User: The target is a thermonuclease family protein from Sphingomonadales.

Target sequence: MFLWDGSPSAATPDDPDAFSCSAPYIHDGDNIRCKEIGRGRLYGIDAPEMPGACRPGRRCTPGDPIASRDHLRSLVASGNVRCRRIETDRYERAILQCWANGIDLACAQVKAGHAVERYGNLRCS

Starting minibinder: PPPPPLSSEQYERMMRYMEEYMRYKQDQQRELRDLIRQALQQGQYQQGQGQQQAENLLEQIRLMQEIQREGDARFMRRMQQLL

Predicted structure:
């Protein structure tokens, strides 16, 4: 019998596979780094690129990247950040679902207009 | 057929891209200075919470420097591939 597949929209911060994200560092609106995982990317969203990061001629997520970063920083500043690894890329970053005080960070970024949903799998209340 | 050389418009966009990246680097250096100042200030007031906060700030500085190094390498690779 297969258990429920662990879709990010159904997980909670109390998931037994979730871990504390110590000393979180936020560089832009859709990435997070922790002592426990190193390099992480929030599942299911794309934030505006920081100045100089969007290659000329490429279509990048519109919006204010500084405002997006600062909003994510304000969310994690409330403390008690927990994350769950959804995918592990063999050569790239970990894909994470993260919460700060029970607030799903990817959902909060989308609700605030600081990121766009990618792939249509993000279920936010 | 071989790819065409950069047009004047493409060249100007690439120069603006480089200038924006250089300004972003300046902003990163200001942020680093502020984090170091905060960490030193927390370390001066050595009661357990202050020391733990200073250690967390130092880890954030280490992570920030890793991100900066990776971004610089990526920027240089993109510039080399386009030139």
């Amino acid at each position: 019998m297969f258990l429920w597949d662990g879709s990010p929209s159904a997980a909670t911060p109390d998931d037994p596979d979730a871990f504390s994200c110590s000393a979180p560092y936020i560089h832009d609106g859709d990435n997070i780094r922790c002592k426990e995982i190193g390099r992480g990317r929030l599942y299911g969203i794309d934030a505006p690129e920081m100045p100089g990061a969007c290659r000329p001629g490429r279509r990048c997520t519109p919006g204010d990247p500084i405002a997006s970063r600062d909003h994510l920083r304000s969310l994690v500043a409330s403390g008690n950040v927990r994350c769950r690894r959804i995918e592990t890329d063999r050569y790239e970053r970990a894909i994470l679902q993260c919460w700060a005080n029970g607030i799903d960070l990817a959902c909060a970024q989308v609700k605030a207009g600081h990121a766009v949903e990618r792939y249509g799998n993000l279920r936010c209340s | 057929p071989p790819p065409p050389p950069l047009s004047s418009e493409q060249y100007e966009r690439m120069m603006r891209y480089m200038e924006e990246y250089m300004r972003y680097k300046q902003d990163q250096q200001r942020e680093l200075r502020d984090l170091i100042r905060q960490a030193l200030q927390q370390g001066q007031y050595q009661q357990g919470q202050g020391q733990q906060q200073a250690e967390n700030l130092l880890e954030q500085i280490r992570l920030m420097q890793e991100i900066q190094r990776e971004g610089d390498a990526r920027f240089m690779r993109r510039m080399q591939q386009l030139l």

Reply: All structures and outcomes here are computed predictions, untested by experiment.

User: Are the binder replacements Tyr21Trp, Asn56Lys and Leu63Arg together expected to increase affinity?

Reply: No, a decrease is expected. Neither this mutant nor the starting design docks convincingly, so contacts cannot explain it. The start remains the running best.

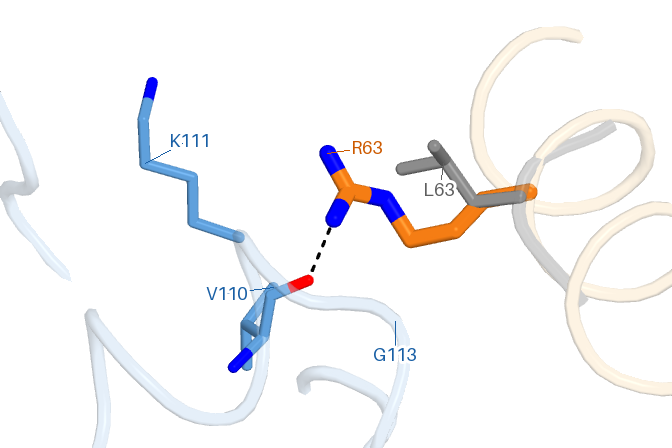
Leu63Arg near target Val110, Lys111 and Gly113, old binder overlaid on the new pose, with the old side chain gray, the new orange and target residues blue. In every panel, a dashed line is a polar contact in that particular model; some don't hold up in repeat predictions, and the text doesn't count them.

User: Would Arg78Asn, in helix 2, hurt the binder's grip?

Reply: No, it is predicted to improve it greatly. A credible pose appears, with Asn78 hydrogen-bonding to the backbone of target Gly52 and resting against target Arg55. A short, neutral amide probably suits this loop, where arginine would face another positive charge. This becomes the running best.

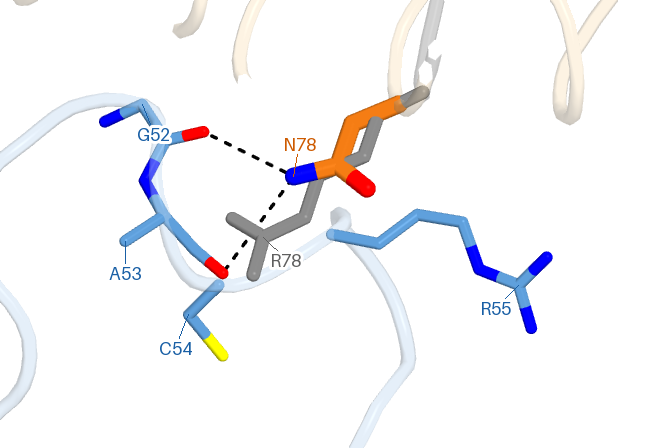
Arg78Asn with target Gly52, Ala53, Cys54 and Arg55, old binder overlaid on the new pose.

User: Is Glu31His, in helix 1, predicted to bind more strongly or weakly than the running best?

Reply: More weakly. Glu31 forms a salt bridge with target Arg73, whereas histidine finds no steady partner in this mutant. Binder contacts with target Pro56 and Ala23 also go. Glu31 stays.

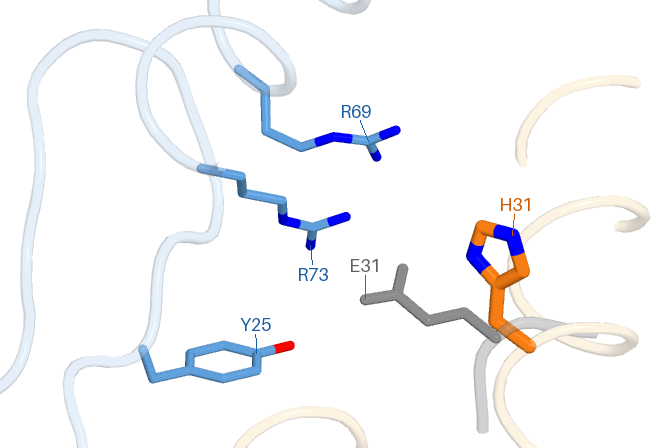
Glu31His with target Tyr25, Arg69 and Arg73.

User: What happens to binding with Phe75Thr?

Reply: Predicted binding falls sharply. Both residues touch target Gly52, but binder Arg13, Tyr17 and Glu20 lose contacts with target Pro56 or Pro51, while Asn78 and Gln81 gain Pro56. The larger ring may hold both helices in place against this loop.

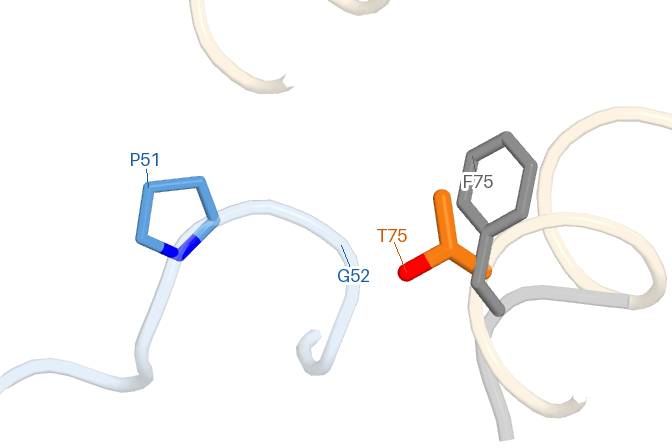
Phe75Thr with target Pro51 and Gly52.

User: Does Tyr24Arg bind less well than the running best?

Reply: Yes, less well, by prediction. Tyr24, in helix 1, lies against target Met50, Pro51 and Ile66. Arginine only grazes target Pro51, Gly52 and Ala53, and binder Tyr21 loses its hold on that loop. A flexible, charged chain seems a poor cover for this nonpolar patch.

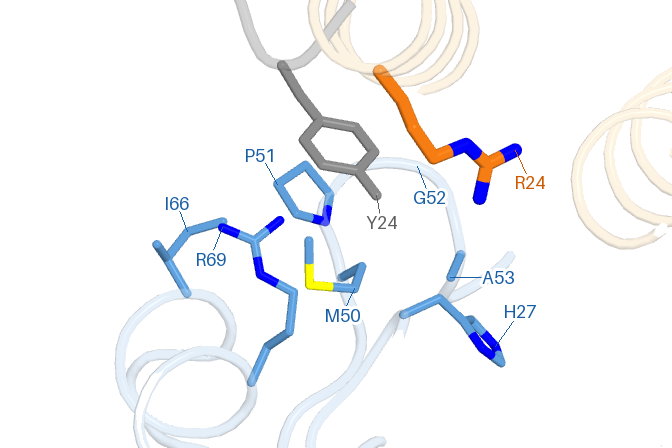
Tyr24Arg with target Met50, Pro51, Gly52, Ala53 and Ile66.

User: Rate Tyr24Val: helps, hurts or neutral?

Reply: It hurts predicted binding badly. Of tyrosine's three target partners, valine keeps only Pro51, and binder Tyr21 and Phe75 leave target Gly52. Being nonpolar is apparently insufficient without the ring's reach.

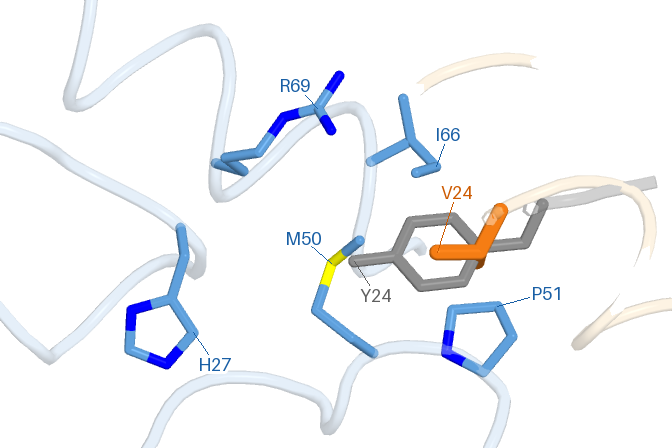
Tyr24Val with target Met50, Pro51 and Ile66.

User: Is Leu63Trp expected to increase affinity?

Reply: Yes, an increase is expected. Leucine, in helix 2, touches target Tyr25 and Arg33; tryptophan's broad ring also covers Cys34 and Lys35. New hydrogen bonds form to target Tyr25, Lys35 and the Ala23 backbone. These gains seem to outweigh binder Ile67 and Glu70 losing target Arg33. Trp63 joins the running best.

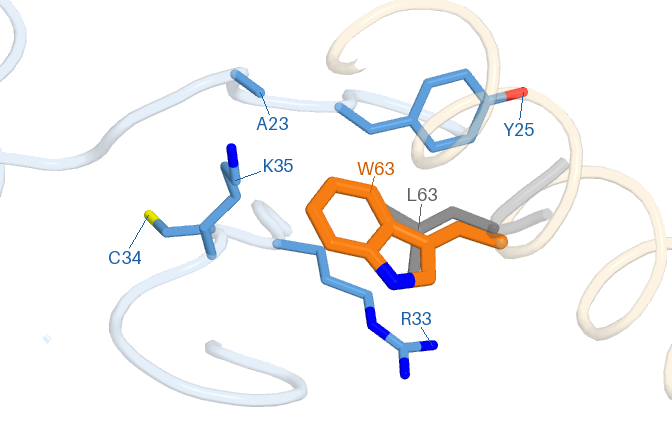
Leu63Trp with target Ala23, Tyr25, Arg33, Cys34 and Lys35.

User: Would Asn78Glu hurt the grip?

Reply: Yes, it is predicted to weaken it greatly. Glutamate gains a salt bridge with target Arg55 and touches Pro56, but gives up the hydrogen bond to the target's Gly52 backbone. Unlike asparagine, it has no side-chain hydrogen to donate, and that bond appears to matter more than pairing charges.

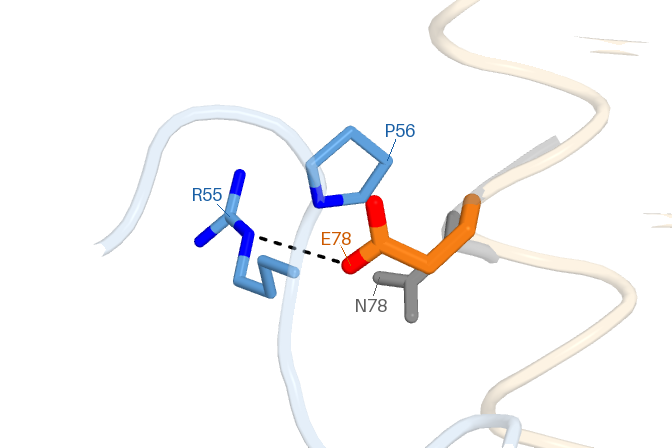
Asn78Glu with target Arg55 and Pro56, old binder overlaid on the new pose.

User: Do Tyr24Asp, Glu31Arg and Arg74Val together make a stronger or weaker binder?

Reply: A far weaker one is predicted, in a different pose. Asp24 pairs with target Arg69 and Arg73 instead of covering the nonpolar patch. Arg31 loses glutamate's bonds to target Tyr25 and Arg73, and position 74 moves from target Ala53 to His27. No single replacement can be blamed.

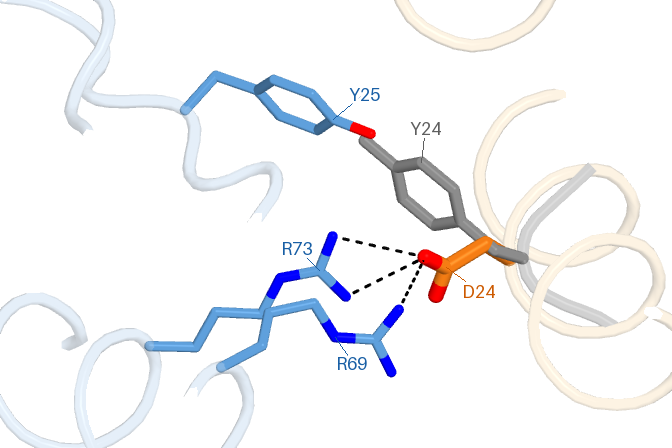
Tyr24Asp with target Tyr25, Arg69 and Arg73, old binder overlaid on the new pose.

User: What happens with Tyr21Phe, Glu31His and Met64Ala together?

Reply: Predicted binding increases, and all three enter the running best. His31 trades the salt bridge for packing and hydrogen bonds with both target Tyr25 and Arg73. Phe21 keeps target Gly52 but loses Pro51, and Ala64, like methionine, touches target Tyr25. Binder Trp63 gains target Ala23, and Ile67 regains Arg33. Histidine fared worse earlier, so its value probably depends on its surroundings; the credit cannot be divided.

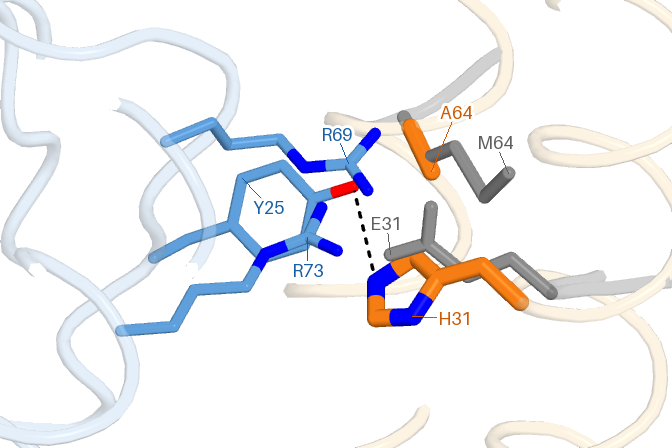
Glu31His and Met64Ala with target Tyr25, Arg69 and Arg73.

User: Does Glu20Arg bind less well than the running best?

Reply: No, about as well, by prediction. Arginine lies against target Pro51, which glutamate only brushes. Binder Tyr17 gains a hydrogen bond to the target's Cys54 backbone, but Arg13 and Phe21 each lose a contact, perhaps cancelling the benefit. Glu20 stays.

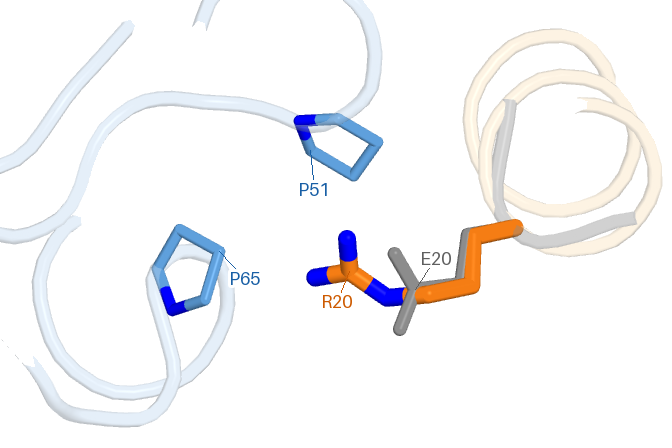
Glu20Arg with target Pro51 and Pro65.

User: Rate Tyr17Ser, His31Trp and Phe75Glu together.

Reply: They hurt predicted binding severely, leaving no reliable pose. In the running best, Tyr17 hydrogen-bonds to the target's Gly52 backbone and touches Pro56, Phe75 rests on Gly52, and His31 engages target Tyr25 and Arg73. Removing two rings from one loop may be costly, but the effects cannot be separated.

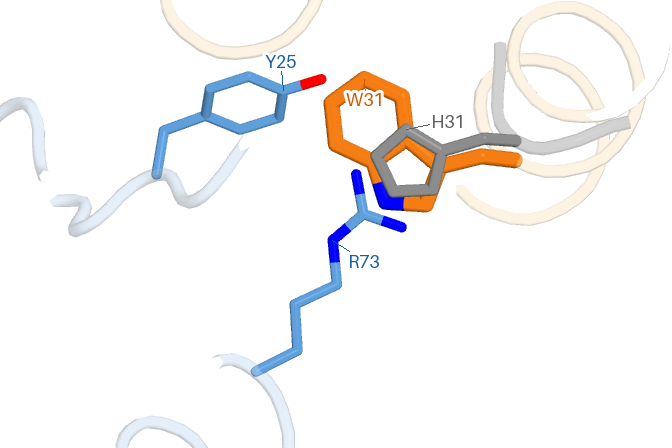
His31Trp with target Tyr25 and Arg73, the mutant overlaid on the earlier pose.

User: Is Gln81Glu expected to increase affinity?

Reply: No, little change is expected. Glutamine's hydrogen bond and packing with target Arg55 become a salt bridge, while binder Glu66 loses its bridge to target Arg39. Either polar residue seems acceptable near the end of helix 2. Gln81 stays.

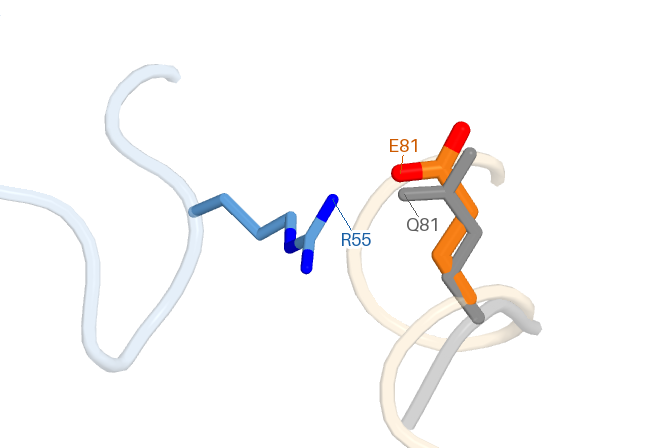
Gln81Glu with target Arg55.

User: Would Trp63Ile, Arg74Thr and Leu82Gln together hurt the grip?

Reply: Yes, weaker binding is predicted. Ile63 keeps target Tyr25 and Arg33 but loses Ala23, Cys34 and Lys35. Thr74 only skims target Ala53, where arginine packs, and Gln82 keeps target Pro56 but loses Arg55. Binder His31 also loses both hydrogen bonds. Reduced coverage is a plausible cause, though no replacement is isolated.

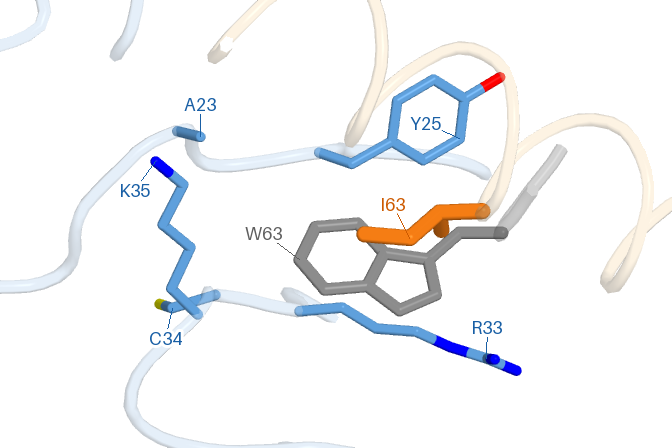
Trp63Ile with target Ala23, Tyr25, Arg33, Cys34 and Lys35.

User: Is Leu82Met a stronger or weaker binder?

Reply: Neither; it is predicted to bind about equally. Both side chains lie against target Arg55 and Pro56, so similar nonpolar bulk seems to serve. Leu82 stays.

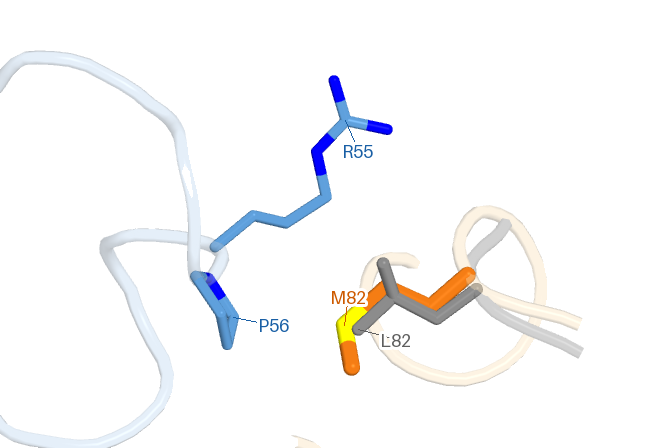
Leu82Met with target Arg55 and Pro56.

User: What happens with Glu66Gln, Ile67Val and Asn78Tyr together?

Reply: Predicted binding drops steeply. Neutral Gln66 loses the salt bridges to target Arg33 and Arg39. Shorter Val67 keeps target His27 but loses Tyr25 and Arg33. Tyr78 touches target Pro56 and gives up the Gly52 backbone bond. Any of these could contribute.

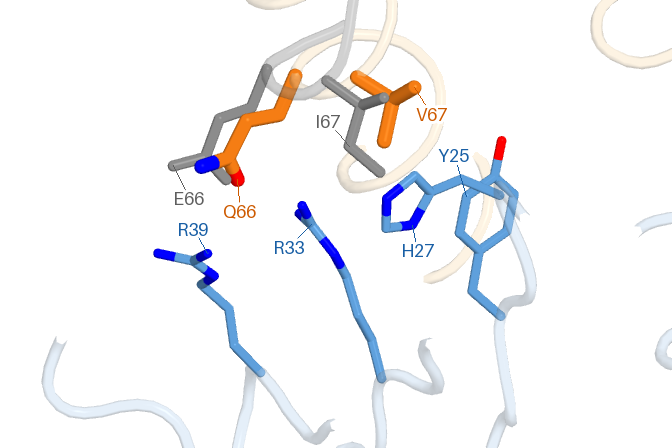
Ile67Val and Glu66Gln with target Tyr25, His27, Arg33 and Arg39.

User: Which design is best overall, and what does this target want?

Reply: The best carries Tyr21Phe, Glu31His, Leu63Trp, Met64Ala and Arg78Asn. It has a confidently modelled interface and is predicted to bind far better than the start.

Final sequence: PPPPPLSSEQYERMMRYMEEFMRYKQDQQRHLRDLIRQALQQGQYQQGQGQQQAENLLEQIRWAQEIQREGDARFMRNMQQLL

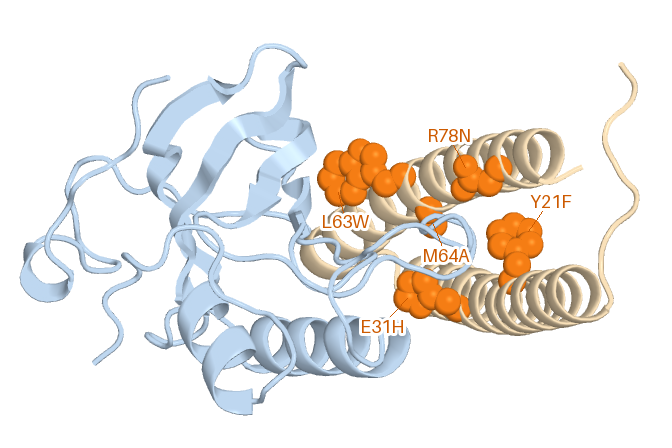
The final complex, with the target pale blue, the binder pale orange and side chains that differ from the start as orange spheres.

Along the target's Met50 to Pro56 loop, the predictions favor a short hydrogen-bond donor at binder position 78, with asparagine reaching the Gly52 backbone. They also favor aromatic rings at 24, spanning target Met50, Pro51 and Ile66, and at 75, over Gly52. Binder Tyr17 and Phe21 add to that cover.

Around target Tyr25 and Arg33 to Lys35, they favor a broad ring, tryptophan, at binder position 63, with Ile67 alongside. Binder Asp27, Glu66 and Glu70 pair with target arginines, though none is tested alone. His31 suits target Tyr25 and Arg73 only in the later design.

Binder positions 20, 81 and 82 tolerate the replacements tried. The predictions argue against arginine or glutamate at 78, small side chains at 24 or 75, and charge at 24, and against gaining a salt bridge at the cost of the backbone hydrogen bond.